Substitutions in a minibinder against a DUF3006 protein

The target is a DUF3006 domain-containing protein from Eubacteriales.

Target sequence: MDLLIVDRIEENTAVCEDEQGNMQSIPLSQLPAGVKEGDCLVRKEDGYLIDRQLTQRRRQEILDLQNSLWN

Starting binder: NIIAYYRAKLEAAFSKYEGERIVELVLAMADDVAPLLSPELAQFVRRAAEKFEETYNELKASGMRGVAYYLRTSAELVADVFQELLEEARANQ

This is the structural model for those sequences.
């Protein structure tokens, strides 16, 4: 199963990190409506879906790491 | 302007996904910012940059993906906080 993590949204593409750590530019037309930076995308037959549970867990992990910068 | 200088350097490093360079820049930024702050805030900014480096090394060692997103958003957050501290130091002189 292919996982992508959205790093940033540009004009018509999302720049995503794949499972190998490589950056991929994916046209927004191939992604779910409403995709945002930090979303975790999972590959299905005809494209990508946002994995909302994984996205929420990952966002909390990143927030915790960011909050720890100030300890 | 120190923060503007580092934001420009960081943006170039983000676009090339150079994680080691991003860490180097955040550490250097703290070194340039710290002398302009009170001793307590100088320690605060240096410790934050050291934590940023430590976290990057832990993420790499763990094999966690999404490191690019973490690095960019966190480096931008650090720059924002350092900029705010410098602005407040100037306002209180």
């Amino acid at each position: 199963m292919d996982l992508l993590i959205v790093d940033r949204i540009e004009e018509n593409t999302a720049v995503c990190e794949d499972e190998q750590g490589n950056m991929q530019s994916i046209p927004l037309s191939q992604l779910p409506a409403g995709v945002k930076e930090g979303d975790c995308l999972v590959r299905k037959e005809d494209g990508y879906l946002i994995d909302r549970q994984l996205t929420q867990r990952r966002r909390q992990e990143i927030l915790d790491l960011q909050n720890s910068l100030w300890n | 302007n120190i923060i503007a200088y580092y934001r420009a350097k960081l943006e170039a490093a983000f676009s090339k996904y150079e994680g080691e360079r991003i860490v180097e820049l955040v550490l250097a930024m703290a070194d340039d910012v710290a002398p302009l702050l009170s001793p307590e805030l100088a320690q605060f900014v240096r410790r934050a940059a050291e934590k940023f480096e430590e976290t990057y090394n832990e993420l790499k060692a763990s094999g966690m993906r999404g490191v690019a997103y973490y690095l960019r958003t966190s480096a931008e957050l650090v720059a924002d906080v350092f900029q705010e501290l410098l602005e407040e130091a100037r306002a209180n002189q």

All structures and changes in binding described here were predicted, not measured.

The first mutant was A48G+K51D. In binder helix 3, Ala48 packed on target Trp70 and Lys51 on target Leu69. For this variant, predicted binding deteriorated sharply, so the starting design remained the parent. Gly48 hardly reached the target, although Asp51 still touched Leu69 and hydrogen-bonded to the Trp70 backbone. Both substitutions remove nonpolar surface and tend to weaken helices, so either could have been responsible.

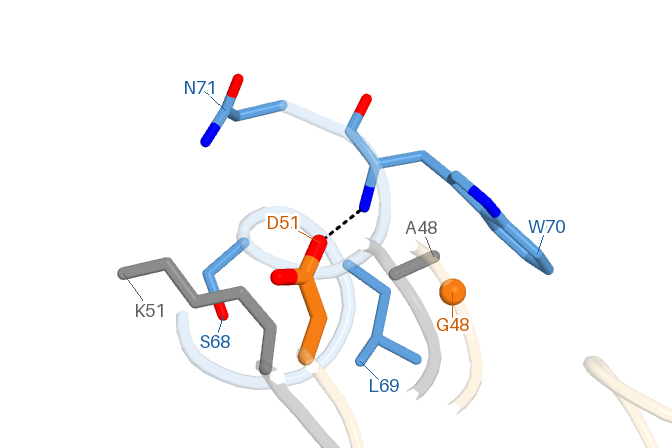
A48G+K51D near target Leu69 and Trp70, with old side chains gray, new ones orange and target residues blue. In every panel, a dashed line is a polar contact in that particular model; only those that persist from model to model count as bonds in the text.

S74T changed a serine in binder helix 4 that hydrogen-bonded to target Gln66. The substitution favored binding in the model and gave the new parent. Thr74 kept the hydrogen bond and also packed on target Gln66 and Leu69. Its extra methyl group probably filled some space without sacrificing the hydroxyl.

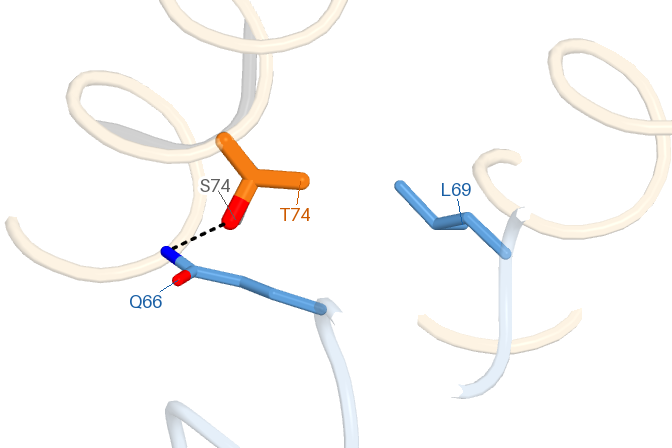
S74T beside target Gln66 and Leu69.

R65K+R72S replaced two binder arginines. Arg65, in the loop before helix 4, formed a salt bridge with target Glu17, while Arg72 in that helix paired with target Asp7 and Glu37. It seemed from the prediction that the pair was unfavorable to binding, and it was dropped. All these salt bridges disappeared, though Ser72 hydrogen-bonded to Asp7. Poorer pairing with this acidic surface was a plausible cause.

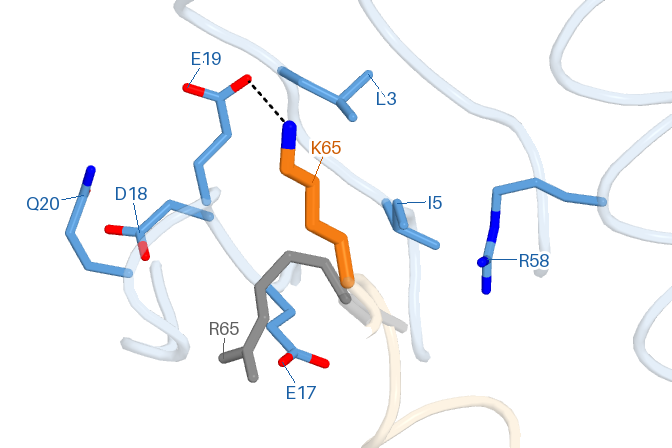
R65K near target Glu17, Glu19 and Arg58.

F44L+V81F altered residues in binder helices 3 and 4 that both packed on target Trp70. With these substitutions, predicted affinity decreased, and the parent was kept. Leu44 made no steady contact, and while Phe81 touched the tryptophan, binder Leu77 no longer did. Moving bulk from one helix to the other may have spoiled the fit around the indole ring.

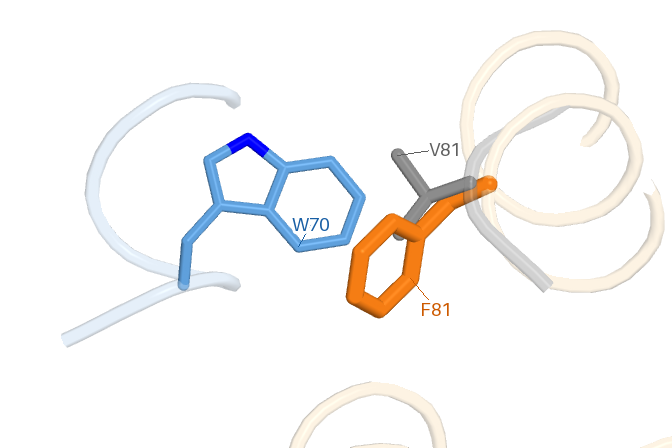
V81F beside target Trp70.

In E11D+A48W, the original Glu11 of binder helix 1 formed a salt bridge with target Arg8, and Ala48 lay against target Trp70. This binder was expected to bind less avidly than the parent and was set aside. The shorter Asp11 lost the bridge. Trp48 touched Trp70, but binder Phe44 lost that contact, which suggested crowding. Either change could have cost binding.

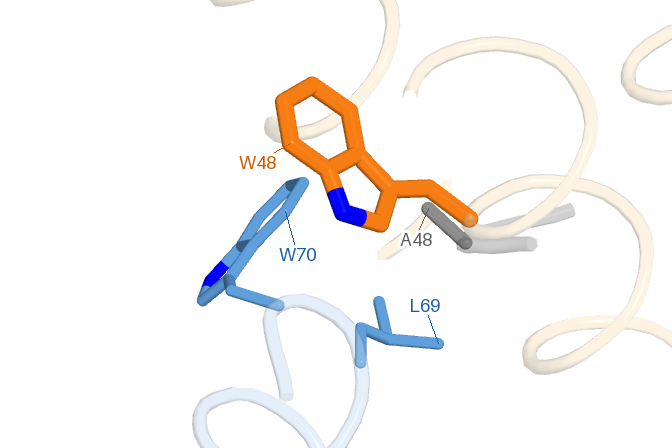
A48W near target Leu69 and Trp70.

S15R changed a serine in binder helix 1 with no steady target contact. Predicted binding was preserved, and the parent stayed. Arg15 came close to the like charge of target Arg8, but a long, flexible side chain at the edge of an interface can probably tolerate this.

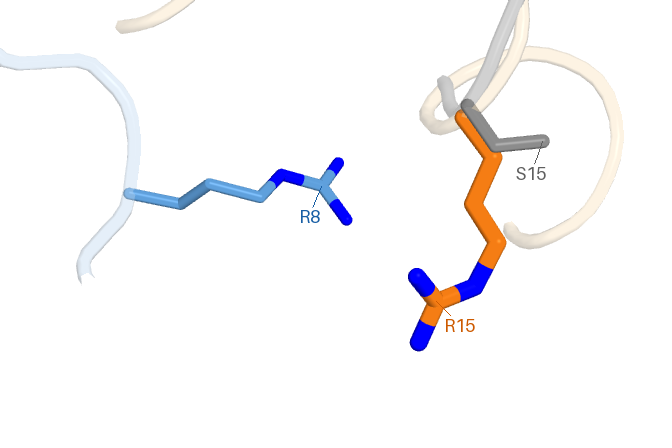
S15R near target Arg8.

R65Q+A68P replaced the loop arginine that paired with target Glu17, along with Ala68 near the start of binder helix 4, whose backbone hydrogen-bonded to the same glutamate and which had originally packed on target Met23. For this variant, modelled binding improved, and it became the parent. Gln65 hydrogen-bonded to the backbone of target Leu3, Glu17 and Asp18 and packed on target Ile5. Pro68, which has no backbone NH, packed on Glu17 instead of bonding to it. An amide both donates and accepts hydrogen bonds, suiting an exposed backbone, and proline can stiffen a helix's first turn, so both may have helped.

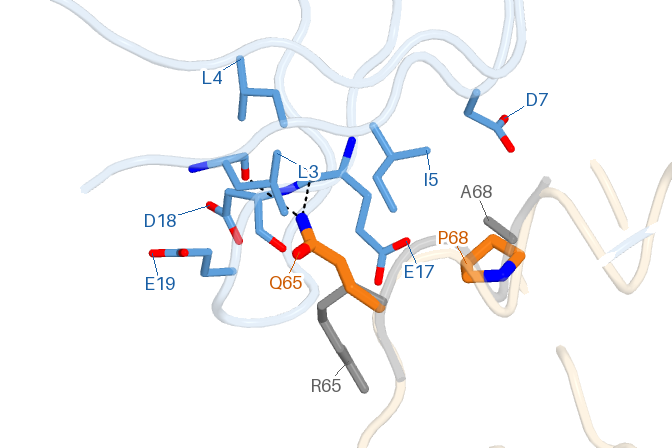
R65Q+A68P near target Leu3, Ile5, Glu17 and Asp18.

A48R+V67A changed the binder alanine against target Trp70 and a valine at the start of helix 4 that only grazed target Glu17. The pair strongly disfavored binding in the model and was discarded. Arg48 packed on Trp70 and hydrogen-bonded to the target Leu69 backbone, while binder Tyr17 lost its hold on target Asp7. The contacts did not clearly explain so large a drop, though charge beside the tryptophan or weaker packing within the binder might have contributed.

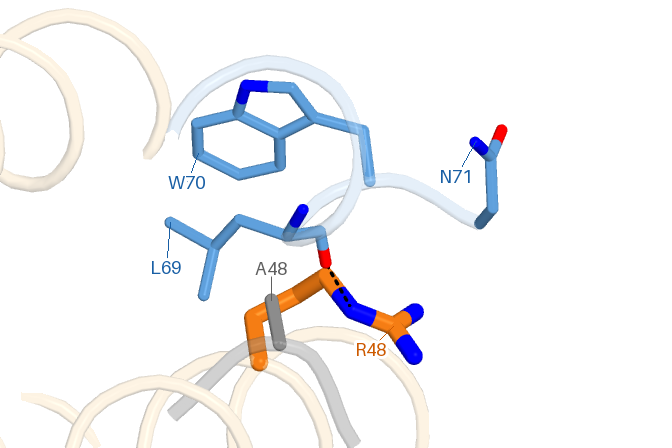
A48R near target Leu69, Trp70 and Asn71.

V67I+T73V changed that same valine and, further along binder helix 4, a threonine that hydrogen-bonded to target Gln66. It seemed that this pair was favorable to predicted binding, and it was carried forward. Neither new residue did more than brush the target, but binder Pro68 now packed on target Met23 and binder Tyr70 on target Ile62. The benefit may have been indirect, with more hydrophobic side chains settling the helix into place.

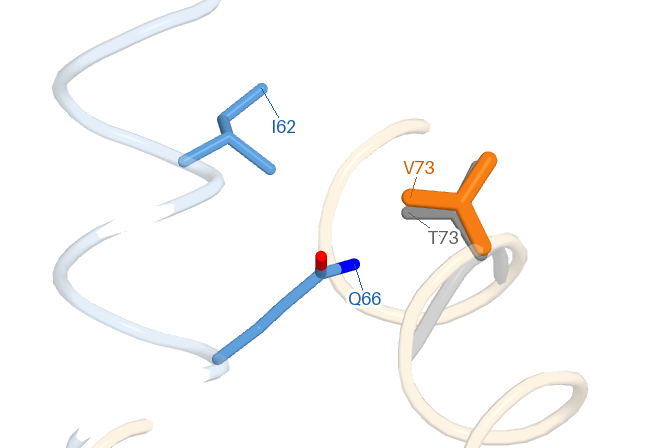
T73V near target Ile62 and Gln66.

Y69W enlarged a tyrosine in binder helix 4 that packed on target Asp7, Glu37, Gly38 and Ile62 and hydrogen-bonded to Asp7 through its backbone. Computed affinity decreased, so the tyrosine stayed. Trp69 made the same contacts, leaving no obvious explanation, though the larger ring may have fitted less comfortably.

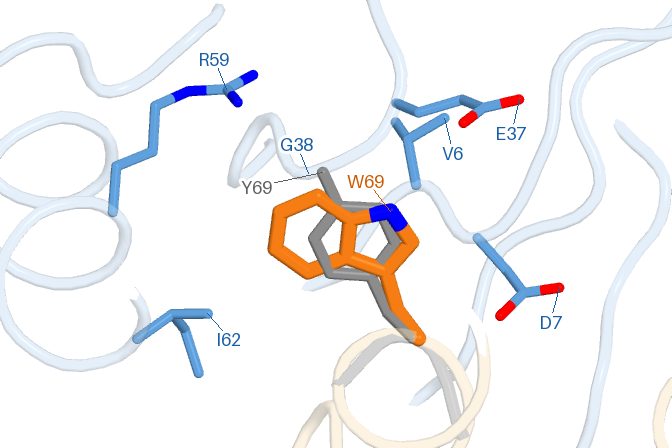
Y69W among target Asp7, Glu37, Gly38 and Ile62.

Q65E changed the binder glutamine that bonded to the backbone of target Leu3, Glu17 and Asp18. This mutant was expected to bind less avidly than the parent and was not kept. Glu65 lost those bonds and sat near the like charge of target Glu19. The two side chains have almost the same shape, so the result pointed to chemistry: a carboxylate cannot donate hydrogen bonds and is repelled by acidic neighbors.

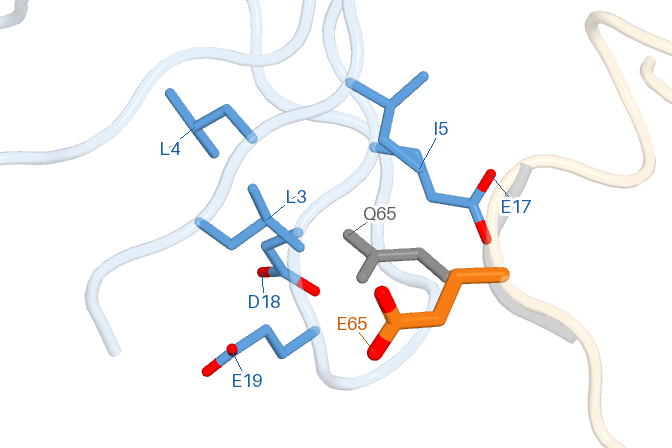
Q65E near target Leu3, Glu17, Asp18 and Glu19.

F44I+T74Q replaced binder Phe44, on target Trp70, and binder Thr74, which hydrogen-bonded to and packed on target Gln66. Predicted binding was severely impaired, and the parent was retained. The mutant could not be placed reliably on the target, so its contacts were unknown. Glutamine may have been too long for the space at 74, but its effect was not separated from that of Ile44.

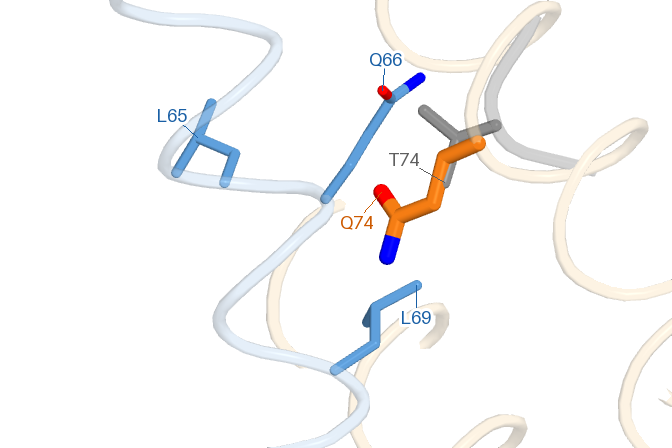
T74Q laid onto the parent's pose, near target Leu65, Gln66 and Leu69.

Q65I+Y69R removed both the binder amide that held the target backbone and the ring that lay against target Glu37, Gly38 and Ile62. For this variant, computed binding deteriorated greatly, and it was dropped. Ile65 packed on target Ile5 and Glu19 but could form no side-chain hydrogen bonds. Arg69 gained a salt bridge with Glu37, but left Ile62 and approached the positive charge of target Arg59. The new bridge apparently could not make up for these losses.

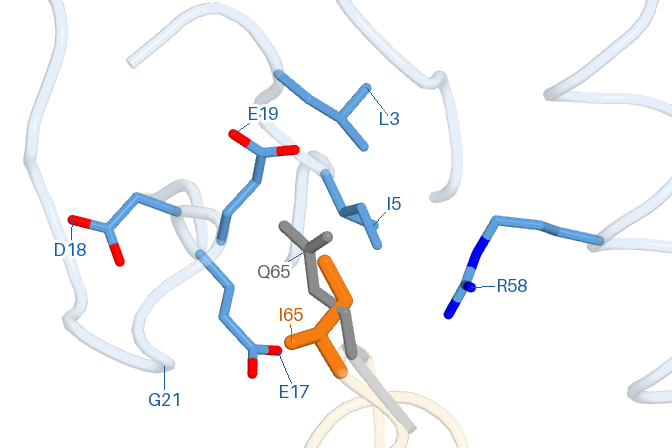
Q65I near target Ile5, Glu17, Glu19 and Arg58.

V73L lengthened a binder side chain that only skimmed target Ile62 and Gln66. It had a neutral influence on modelled binding, and valine was kept. Leu73 was just as marginal a contact, suggesting that extra bulk here found little to grip.

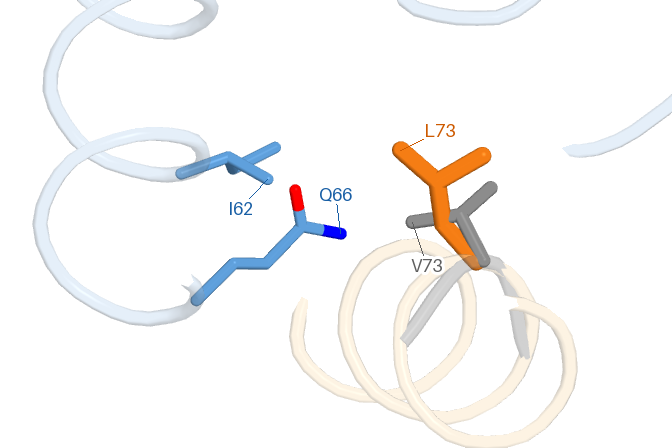
V73L near target Ile62 and Gln66.

Y17N+Q65T shortened two binder loop residues. Tyr17 hydrogen-bonded to target Asp7 and Arg8 and packed on target Met23, while Gln65 bonded to the target backbone. The pair appeared unfavorable to binding in the prediction and was discarded. Asn17 scarcely touched the target, and Thr65 packed on target Ile5 and Glu17 without the glutamine's side-chain bonds. Both were polar but probably too short to reach the old partners.

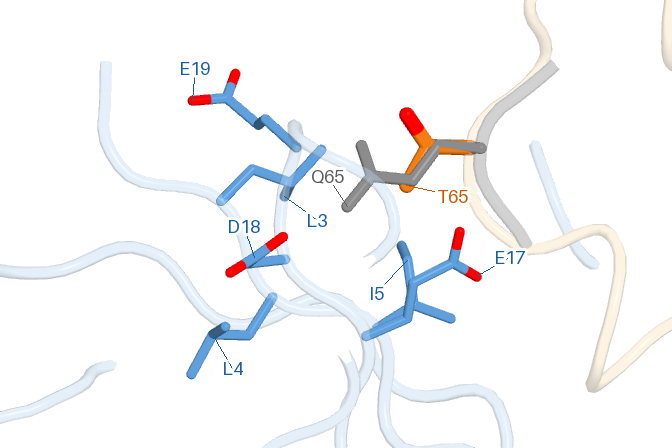
Q65T near target Leu3, Ile5, Glu17 and Asp18.

F44K+R72K changed binder Phe44, on target Trp70, and binder Arg72, which paired with target Glu37 and hydrogen-bonded to the target Asp7 backbone. Predicted affinity stayed put, as did the parent. Lys72 reproduced both interactions, so either positive side chain seemed to serve. Lys44 made no steady contact, but binder Phe82 now packed on Trp70. Phe44 thus looked dispensable, which cast more suspicion on V81F and T74Q in the earlier pairs.

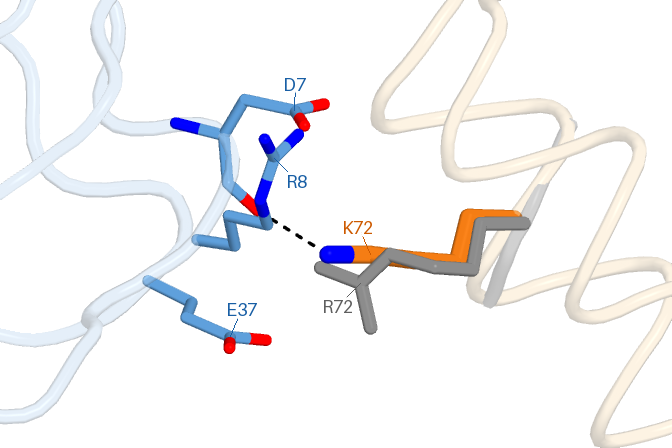
R72K near target Asp7, Arg8 and Glu37.

Q65W+Y69R again replaced the binder's backbone-binding glutamine and the tyrosine on target Gly38 and Ile62. This binder was expected to bind less avidly than the parent and was set aside. Trp65 packed broadly, including on target Leu3, Leu4, Ile5, Cys40 and Leu54, and still bonded to the backbone of target Glu17 and Asp18. Arg69 paired with target Glu37, while binder Arg72 lost that bridge, perhaps through competition. The drop was smaller than with Q65I+Y69R, so tryptophan seemed to suit position 65 better than isoleucine in this background.

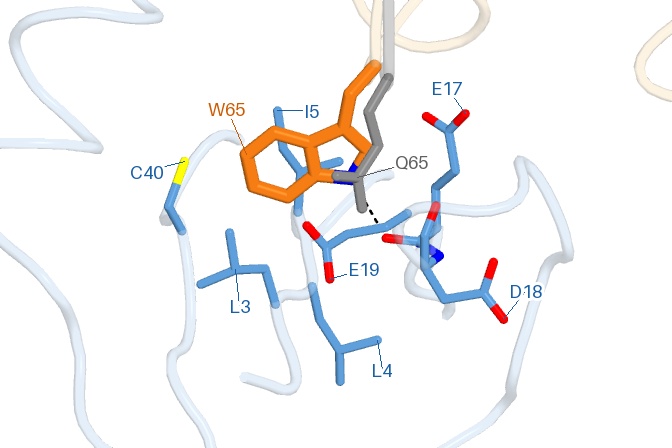
Q65W among target Leu3, Ile5, Glu17, Asp18 and Cys40.

K51L changed a lysine in binder helix 3 that packed on target Ser68 and Leu69. Modelled binding was preserved, and the parent was unchanged. Leu51 still touched Leu69, suggesting that the lysine had contributed through its hydrocarbon chain more than its charge.

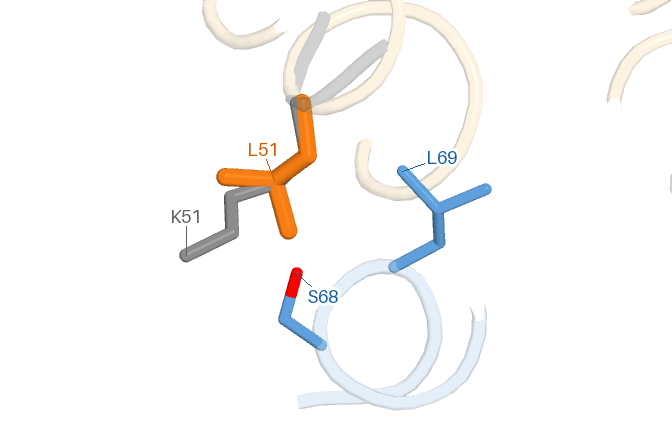
K51L beside target Ser68 and Leu69.

T74V+L77F altered two residues in binder helix 4: Thr74, hydrogen-bonded to target Gln66, and Leu77, packed on target Gln66 and Trp70. For this variant, predicted binding deteriorated sharply, and it was not kept. Val74 retained the packing but lacked the hydroxyl for the hydrogen bond, while Phe77 touched the same residues as the leucine. The missing bond, crowding by the ring, or both could have been responsible.

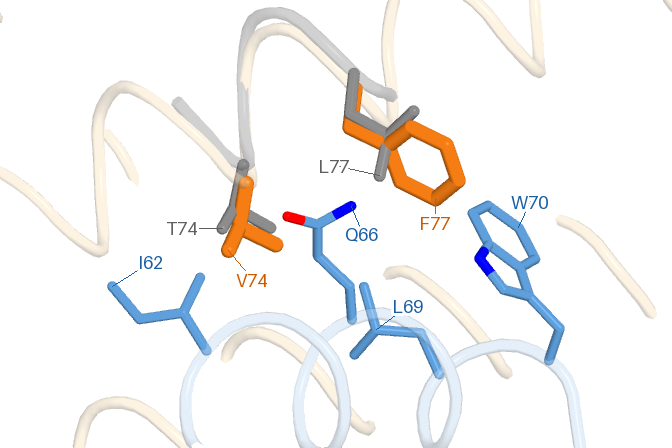
T74V+L77F near target Gln66, Leu69 and Trp70.

The best design overall carried R65Q+V67I+A68P+T73V+S74T. It was predicted to bind far better than the starting design, with a confidently modelled interface.

Final binder: NIIAYYRAKLEAAFSKYEGERIVELVLAMADDVAPLLSPELAQFVRRAAEKFEETYNELKASGMQGIPYYLRVTAELVADVFQELLEEARANQ

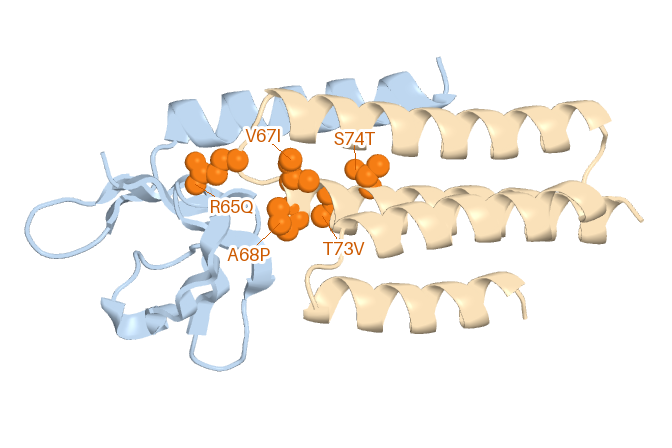
The final complex, with the target pale blue, the binder pale orange and side chains that differ from the start as orange spheres.

Against the target's strands and acidic loops, the predictions favored a neutral hydrogen-bonding side chain at binder position 65, with glutamine reaching the backbone of target Leu3, Glu17 and Asp18. They also supported tyrosine at binder 69 against target Gly38 and Ile62, and arginine or lysine at binder 72 for target Glu37. Binder Tyr17 and Pro68 covered target Met23, while hydrophobic residues at binder 67 and 73 seemed to help indirectly.

Against the target's helix, the predictions favored a small hydroxyl-bearing residue at binder 74, preferably threonine, for target Gln66. Target Leu69 and Trp70 appeared to want modest nonpolar packing from binder Ala48, Leu77 and Val81 and a hydrocarbon chain at 51. Binder positions 15 and 44 looked more forgiving.

The clearest things to avoid were a negative charge at binder 65 and tryptophan at 69. On the weaker evidence of paired substitutions, the predictions also disfavored arginine at 69, shortening 17 or 72, losing the hydroxyl at 74, replacing Ala48, and putting larger rings at 77 or 81.